Q: What surface of the target, the protein component of bacterial ribonuclease P, does this antibody Fv cover?

A: It covers a helix bearing both hydrophobic and charged side chains, the strands beside it, and a nearby lysine-bearing stretch. The structures and binding outcomes here are all predictions, with no measured affinities behind them.

Q: Here is the target: MKKQGFSQQERMLKRPDFLECFARGRKKNSANFIIFYQDRRIGHPRIGITVSKKVGNAVRRNRIKRLLREFFRLHKALFLPGVDYSVVVKKGCSLNSFSDVVRELAPLLLRMRKSGNFKKKVATC

And here is the starting design: VH: QVQLVQSGAEVKKPGSSVKVSCKASGGNFRRSQTSWVRQAPGQGLEWMGSIILILDEENYAQKFQGRVTITADESTSTAYMELSSLRSEDTAVYYCARRVSPERQHWGQGTLVTVSS VL: DIQMTQSPSSVSASVGDRVTITCRASQGVSSYFNWYQQKPGKAPKLLIYAVSNLQSGVPSRFSGSGSGTDFTLTISSLQPEDFATYYCQQYLDNTTFGQGTKVEIK

Here is the predicted structure of the unmutated complex.
Amino acid sequence: MKKQGFSQQERMLKRPDFLECFARGRKKNSANFIIFYQDRRIGHPRIGITVSKKVGNAVRRNRIKRLLREFFRLHKALFLPGVDYSVVVKKGCSLNSFSDVVRELAPLLLRMRKSGNFKKKVATC
Amino acid sequence: QVQLVQSGAEVKKPGSSVKVSCKASGGNFRRSQTSWVRQAPGQGLEWMGSIILILDEENYAQKFQGRVTITADESTSTAYMELSSLRSEDTAVYYCARRVSPERQHWGQGTLVTVSS
Amino acid sequence: DIQMTQSPSSVSASVGDRVTITCRASQGVSSYFNWYQQKPGKAPKLLIYAVSNLQSGVPSRFSGSGSGTDFTLTISSLQPEDFATYYCQQYLDNTTFGQGTKVEIK
């Protein structure tokens, strides 16, 4: 398994999977993100990224997506095995750099790992 | 409990447009998928398209691409379907359907649109 | 768009008969597959979701099976209230319905 890769199997691409995560997942908020997350299966984590047109123009939206994909790739250990993560970027997102993304998301992911049901998942990894 | 209430029946002339509304009461409109499905007299179900607000996404069946427009007003929890360049074969009952998950579905009562010359 | 082909188009059967309806997708749809029942003048009613899961309130004589591209709805012992038209649906990518199967009771 590549520690820093980002394979197709790690991407949440199918519309029904996004809807499932929104419907049944738990939710955590930060200044610029809402993260829906759900324990779906055994194996690797998956990430899905939603950046609506309300966030900005195409250049801005694509930059945010690249920063979030880079974060997933370089900080994959923060993501729990078998968990789907759907990251929704808030209107008015003010992030400008990769370090801004790390500073905001890393604490959020660490809090998700400490929640009741997910404590067991961390212990077995 | 979620209810979907559609606008009333319409009679239209060929070449015109129709806009059908679908107001949801209850549930999470932003996180759900709202679809439009029509059924001509004596015919099967035909999916026309859908909208999902949280994904900022509208999708259309190939048959209707360019003729159908699906929109939504989040503040009123209302979805709209507009079909342009109407023909007699567009006479049908038009349903809206809302899904949060596969088993959590709700259907509107249907709206009859009659296209007559 | 993924095409959904149902067979047969109609079936005439007696109360107590076993009825089998098949649906073939033009490509694999994984588990993103439902069955609906529709009675005249009413909106469709979900019977089975995600291939084989029975919707709440649906009698156990209904069952679904299949995988990949081939799916089956079975009514183990047909009842008078099962007179209806049945539709398959995929929702993997843009939704499509099968053309329907009308079940007639003698």
């Amino acid at each position: 398994m590549k520690k820093q890769g980002f394979s197709q199997q790690e991407r949440m691409l199918k519309r029904p999977d996004f809807l499932e995560c929104f419907a049944r997942g738990r939710k955590k908020n930060s200044a610029n993100f809402i993260i829906f997350y759900q324990d779906r299966r055994i194996g690797h984590p998956r990430i899905g990224i939603t950046v609506s047109k309300k966030v900005g123009n195409a250049v801005r939206r694509n930059r945010i997506k690249r920063l979030l994909r880079e974060f997933f790739r370089l900080h994959k250990a923060l993501f729990l095995p078998g968990v789907d993560y759907s990251v929704v970027v808030k209107k008015g997102c003010s992030l400008n750099s990769f370090s801004d993304v790390v500073r905001e998301l890393a604490p959020l992911l660490l809090r998700m790992r400490k929640s009741g049901n997910f404590k067991k998942k961390v212990a077995t990894c | 409990q979620v209810q979907l209430v559609q606008s009333g029946a319409e009679v239209k002339k060929p070449g015109s447009s129709v806009k059908v509304s679908c107001k949801a009461s209850g549930g999470n409109f932003r996180r759900s998928q709202t679809s439009w499905v029509r059924q001509a007299p004596g015919q099967g179900l035909e999916w026309m398209g859908s909208i999902i607000l949280i994904l900022d996404e509208e999708n259309y069946a190939q048959k209707f691409q360019g003729r159908v427009t699906i929109t939504a007003d989040e503040s009123t929890s209302t979805a709209y379907m507009e079909l342009s360049s109407l023909r007699s074969e567009d006479t049908a009952v038009y349903y809206c359907a809302r899904r949060v998950s596969p088993e959590r579905q709700h259907w509107g009562q249907g709206t009859l649109v009659t296209v007559s010359s | 768009d993924i095409q959904m082909t149902q067979s047969p188009s109609s079936v005439s059967a007696s109360v107590g008969d076993r009825v089998t309806i098949t649906c073939r997708a033009s490509q694999g749809v994984s588990s993103y597959f439902n069955w609906y029942q529709q009675k005249p003048g009413k909106a469709p009613k979900l019977l089975i979701y995600a291939v084989s899961n029975l919707q709440s309130g649906v009698p156990s004589r209904f069952s679904g099976s299949g995988s990949g591209t081939d799916f089956t709805l079975t009514i183990s012992s047909l009842q008078p209230e099962d007179f209806a038209t049945y539709y398959c649906q995929q929702y993997l990518d843009n939704t499509t319905f099968g053309q329907g199967t009308k079940v007639e009771i003698k």

How do they meet?

A: Numbering runs sequentially along each chain. Binder residues are marked VH or VL, and unmarked ones belong to the target. VH CDR-H2 lies against Phe18, Leu19, Phe22, Phe36 and Val88. VH Glu57 and VH Glu103 form salt bridges with Arg15 and Arg24 respectively, while VL covers Lys14, Pro16 and Asp17.

Q: The first step is VH L55M. What happens?

A: Predicted affinity rises, and the swap is kept. In CDR-H2, the methionine touches Phe18, Phe22 and Thr50, just as the leucine does. The contacts don't explain the gain, though a flexible, unbranched chain may fit these rings more comfortably.

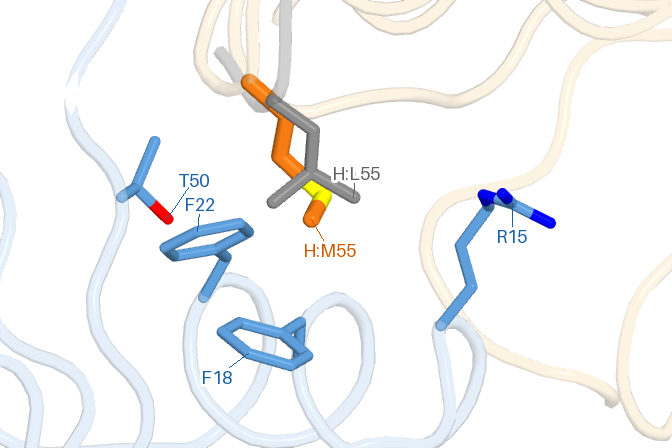
VH L55M beside Arg15, Phe18, Phe22 and Thr50, with the old side chain gray, the new one orange and target residues blue. Only one of the repeated predictions is pictured each time, with dashes for its possible hydrogen bonds; the description keeps to bonds found in a majority of the models.

Q: What about VH R99F with VL L92S?

A: The pair is expected to help, and both are carried forward. VH Arg99 in CDR-H3 only grazes Leu19, and phenylalanine makes no consistent contact. In CDR-L3, VL Leu92 rests against Lys14, whereas serine only brushes Lys14 and Pro16. Shedding a positive charge near a basic target may be useful, but neither swap can be credited separately.

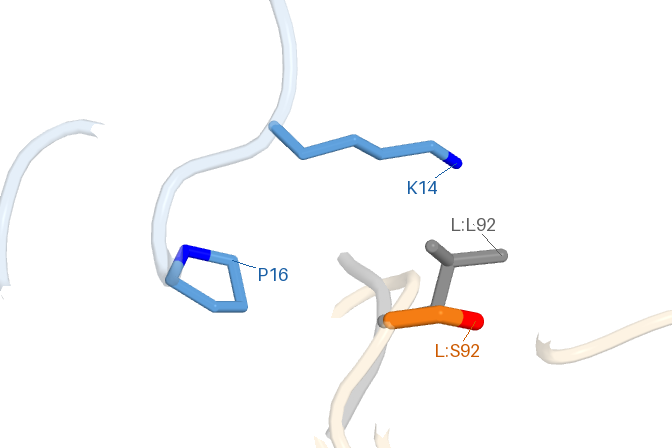
VL L92S with Lys14 and Pro16.

Q: And VL Y91V, next door?

A: It ranks about level with the best design so far and is not adopted. Valine lies against Pro16 as tyrosine does, suggesting that a small hydrophobic group is enough. VL Ser92 also gains hydrogen bonds to Lys14, without evident benefit.

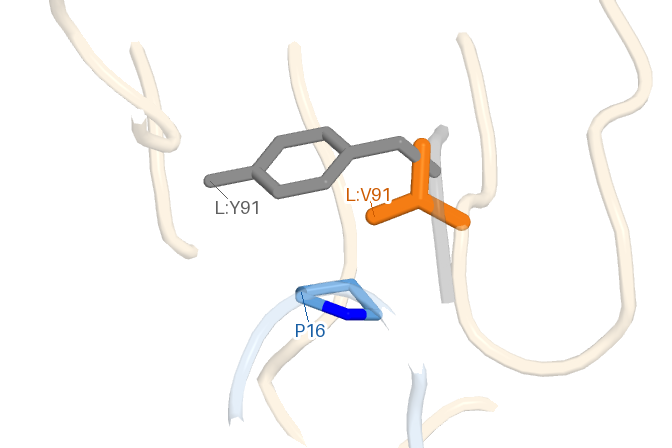
VL Y91V next to Pro16.

Q: How does VH I54A/VL Y91N fare?

A: It is expected to hurt. VH Ile54 spans Phe22, Phe36 and Val88, but alanine reaches only Phe22. The asparagine at VL 91 scarcely meets Pro16, and VH Arg31 loses its hydrogen bond to the Phe22 backbone. Reduced hydrophobic packing at either swapped site could be responsible.

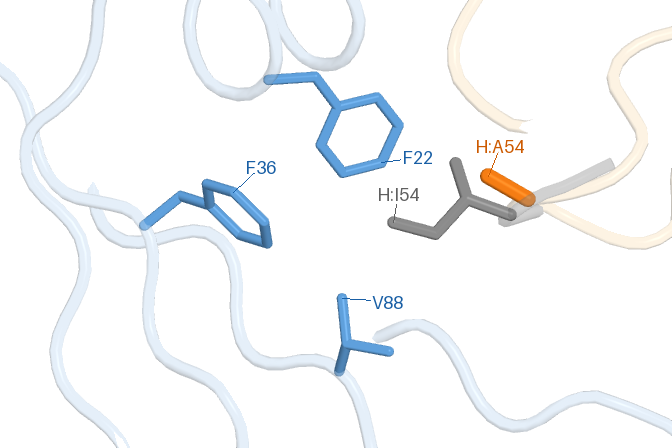
VH I54A with Phe22, Phe36 and Val88.

Q: Suppose CDR-H2 takes VH I52V/I54K.

A: That ranks lower. VH 52 trades Arg15 and Leu19 for Phe22, and lysine at VH 54 loses Phe36 and Val88. A charged side chain probably suits this greasy patch poorly, although both swaps may contribute. A new salt bridge from VH Asp56 to Lys54 does not make up the difference.

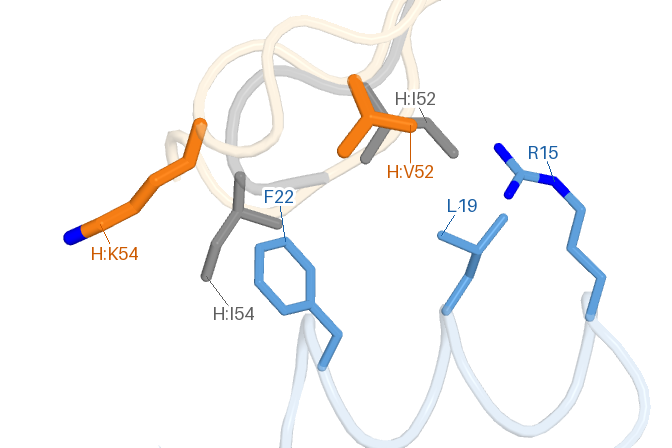
VH I52V/I54K near Arg15, Leu19 and Phe22, with the old binder laid onto the new pose.

Q: What comes of VH Q33E/E103M?

A: Predicted affinity hardly moves, so neither is kept. Glutamate at VH 33, in CDR-H1, preserves the contact with Leu19. Methionine at VH 103 gives up the salt bridge to Arg24, so that bridge may be dispensable, unless the other swap offsets its loss.

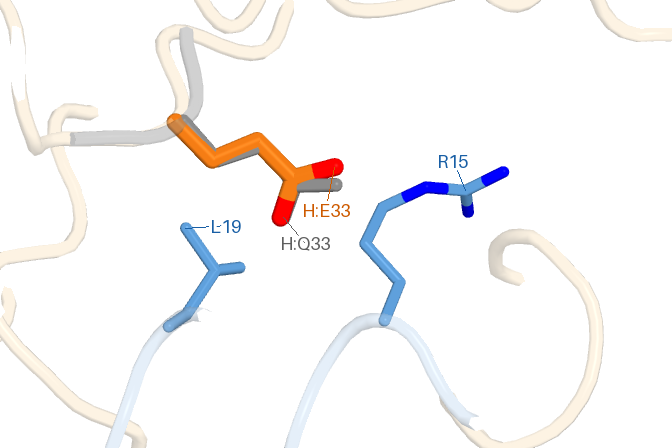
VH Q33E with Arg15 and Leu19.

Q: Next is VH P102R, together with VL Y91V again.

A: This step is predicted to be advantageous, and both swaps join the best design so far. VH Pro102 in CDR-H3 barely reaches Glu20. Arginine lies against it and hydrogen-bonds to it through the backbone, which proline cannot do for lack of an amide hydrogen, though the new charge also sits near Arg24. VL Val91 keeps the Pro16 contact. Since that swap is neutral alone, the gain probably comes from VH 102.

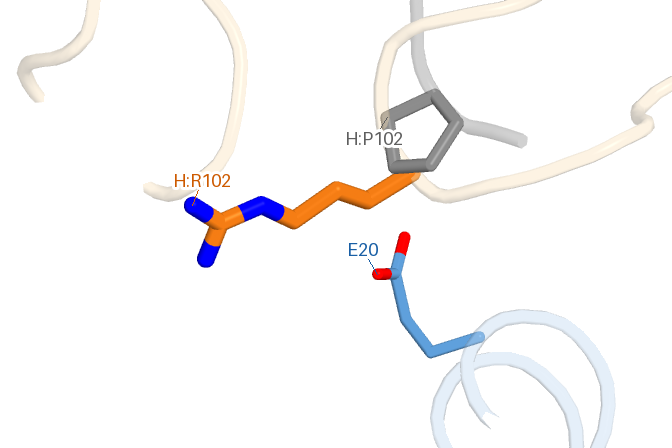
VH P102R beside Glu20.

Q: What do the aromatic swaps VH E103Y/VL Y32W do?

A: Predicted affinity falls sharply. Tyrosine at VH 103 replaces the Arg24 salt bridge with a hydrogen bond and packing. In CDR-L1, VL Tyr32 lies along Lys14, Pro16 and Asp17 and hydrogen-bonds to Asp17, whereas tryptophan loses that bond and the Lys14 contact. VL Val91 also comes away from Pro16. The bulkier ring may disturb this corner, but this step cannot apportion the blame.

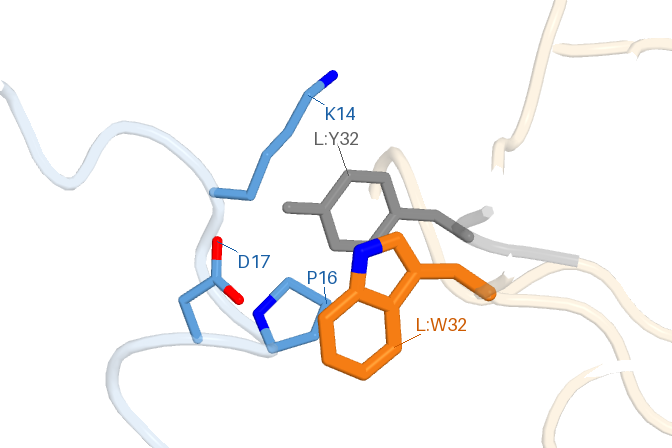
VL Y32W with Lys14, Pro16 and Asp17.

Q: And VH V100E alone?

A: It is predicted to be tolerated, with no gain, and valine stays. Either side chain only skims Leu19 and Ala23, so this CDR-H3 position seems too peripheral for the charge to matter.

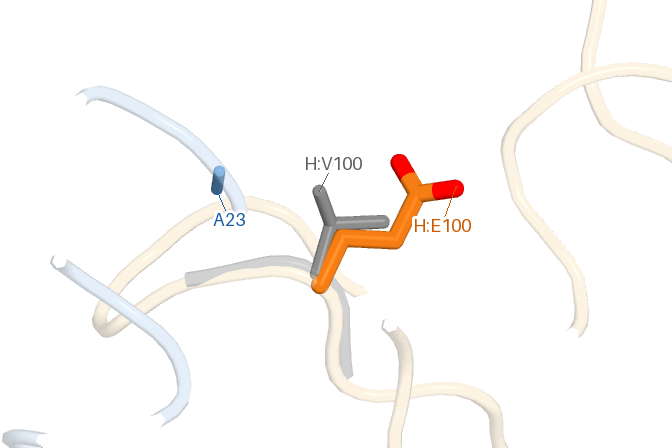
VH V100E near Ala23.

Q: How about VL Y32L?

A: It is expected to reduce affinity. Leucine holds on to Pro16 but loses Lys14 and Asp17, including the hydrogen bond. Some VH packing on Val88 and Arg15 goes too. This lone swap suggests that the tyrosine's ring and hydroxyl supply something hydrophobic bulk alone cannot.

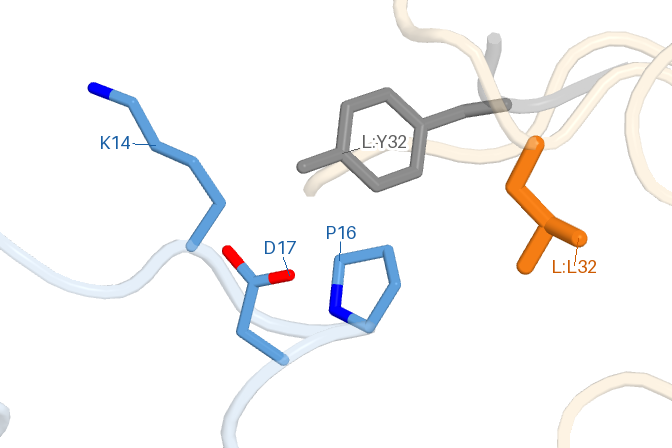
VL Y32L with Lys14, Pro16 and Asp17.

Q: What if CDR-L3 takes VL V91T/S92N?

A: The ranking is essentially unchanged, and the pair is set aside. Threonine touches Pro16 more lightly than valine, while asparagine reproduces the serine's backbone and side-chain hydrogen bonds to Lys14. Modest polar replacements appear to fit here.

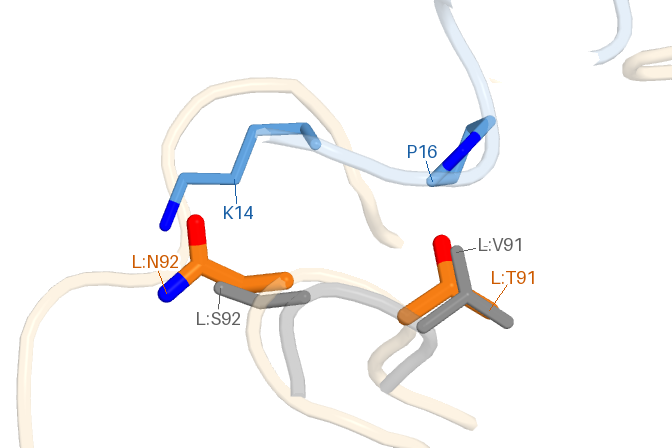
VL V91T/S92N beside Lys14 and Pro16.

Q: And VH R31K/VL S92A?

A: These are expected neither to help nor to hurt, and are not kept. Lysine in CDR-H1 lies on Phe22 and Phe36 like the arginine, without its close approach to the positive Lys27. Alanine loses the side-chain hydrogen bond to Lys14 but keeps the backbone one, hinting that the serine hydroxyl is optional.

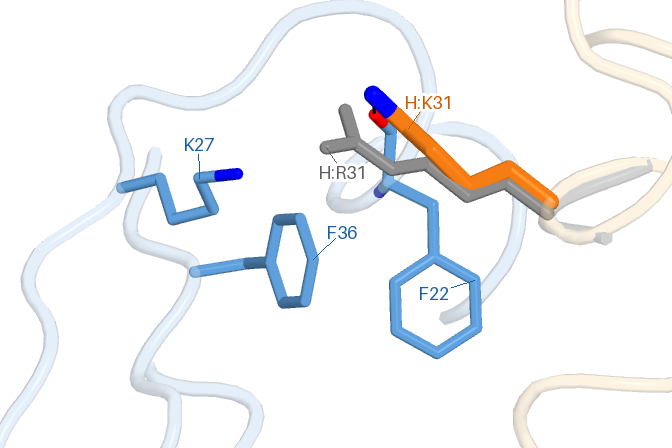
VH R31K with Phe22, Lys27 and Phe36.

Q: Now VH S32Y is paired with VL Y32W.

A: The design ranks far lower. VH Ser32 just grazes Leu19, and its replacement settles against Ala23. The VL tryptophan retains only Pro16, losing Lys14 and Asp17, and VL Val91 again leaves Pro16. Both large drops share this tryptophan, which makes it the likely cause, though it never appears alone.

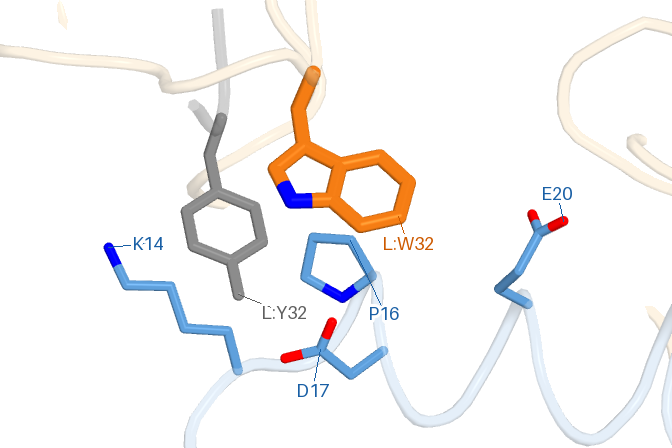
VL Y32W with Lys14, Pro16, Asp17 and Glu20.

Q: What does VL S92D do, facing Lys14?

A: It is predicted to be damaging. Aspartate forms a salt bridge with Lys14, but the backbone hydrogen bond shared by serine, asparagine and alanine disappears. VL Tyr32 also loses Lys14, and VH Met55 loses its packing on Arg15. The charge pair may rearrange its neighbors at a greater cost than it repays.

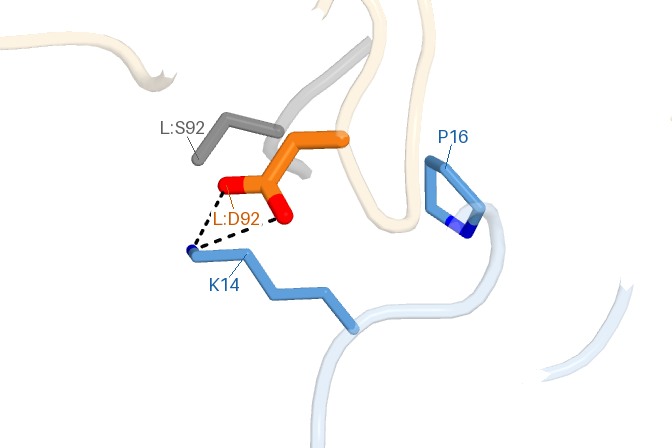
VL S92D with Lys14 and Pro16.

Q: How does VH R31L/VL S92A compare?

A: Predicted affinity holds steady, so the best design so far stands. Leucine keeps Phe36, dropping both the Phe22 contact and the charge near Lys27, and alanine again retains the backbone bond to Lys14. VH 31 apparently needs no positive charge.

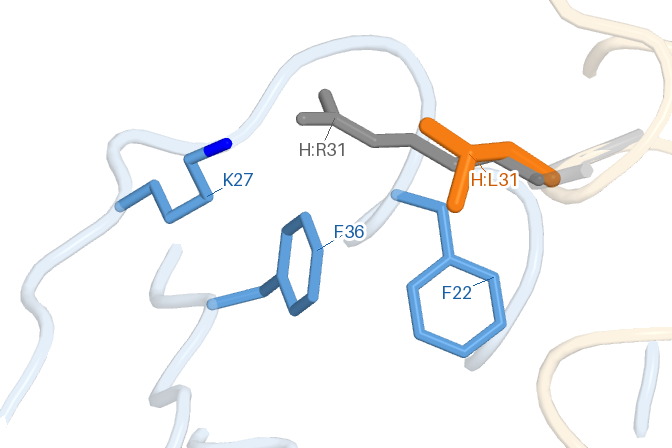
VH R31L with Phe22, Lys27 and Phe36.

Q: And the charge-preserving VH R102K/E103D?

A: It ranks about the same and is not taken up. Lysine maintains the packing and backbone hydrogen bond with Glu20, and aspartate still pairs with Arg24. Two close approaches between like charges vanish without apparent reward, so exact side-chain length seems unimportant here.

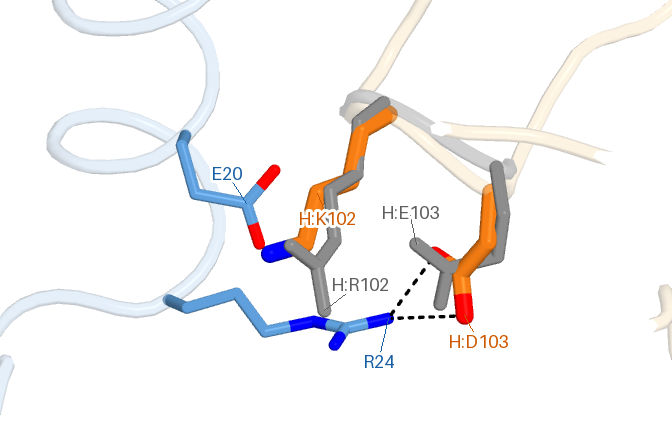
VH R102K/E103D with Glu20 and Arg24.

Q: What about VH S101E/VL V91A?

A: Predicted affinity falls. VH Ser101 only brushes the helix, whereas glutamate presses on Ala23 and Arg24 and forms a salt bridge with the latter. However, VH Arg102 loses its backbone bond to Glu20, and alanine at VL 91 hardly reaches Pro16. Either loss could outweigh the new bridge.

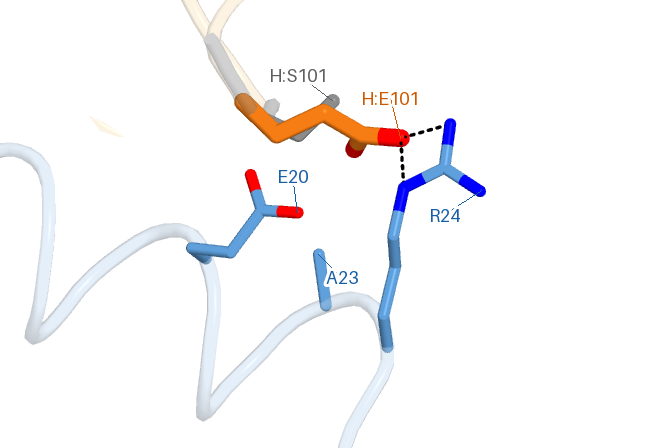
VH S101E with Glu20, Ala23 and Arg24.

Q: Which design comes out on top?

A: The one from step seven, carrying VH L55M/R99F/P102R and VL Y91V/L92S. It ranks far above the start, and its interface is predicted with confidence.

Its sequence is: VH: QVQLVQSGAEVKKPGSSVKVSCKASGGNFRRSQTSWVRQAPGQGLEWMGSIILIMDEENYAQKFQGRVTITADESTSTAYMELSSLRSEDTAVYYCARFVSRERQHWGQGTLVTVSS VL: DIQMTQSPSSVSASVGDRVTITCRASQGVSSYFNWYQQKPGKAPKLLIYAVSNLQSGVPSRFSGSGSGTDFTLTISSLQPEDFATYYCQQVSDNTTFGQGTKVEIK

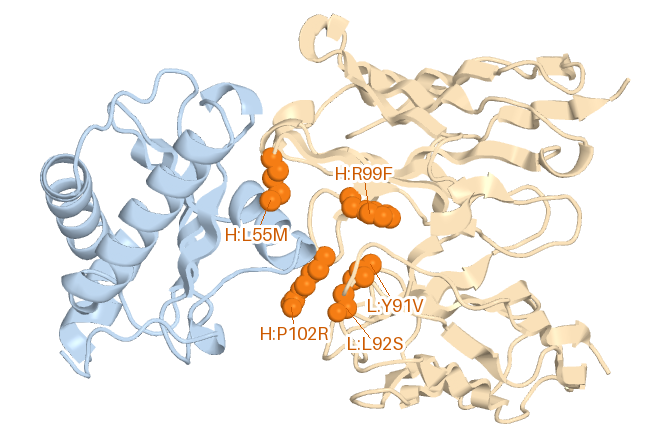
The whole final complex, with the target pale blue, the binder pale orange and side chains that differ from the start as orange spheres.

Q: So what does this target want from a binder?

A: The predictions favor hydrophobic CDR-H2 side chains: isoleucine at VH 52 on Arg15 and Leu19, isoleucine at VH 54 across Phe22, Phe36 and Val88, and methionine at VH 55 against Phe18 and Phe22. They also favor tyrosine at VL 32, covering Pro16 and hydrogen-bonding to Asp17, and arginine or lysine at VH 102, with a backbone bond to Glu20. Valine suffices at VL 91, and a small neutral residue suits VL 92 beside Lys14. VH Glu57 pairs with Arg15 at both start and finish, but no swap tests it, while VH 31 and VH 100 look permissive.

They argue against replacing VL Tyr32 with leucine or tryptophan and, less directly, against shrinking or charging VH 54. Adding acids simply to pair with Lys14 or Arg24 is also disfavored, since both such designs lose a backbone hydrogen bond and rank lower.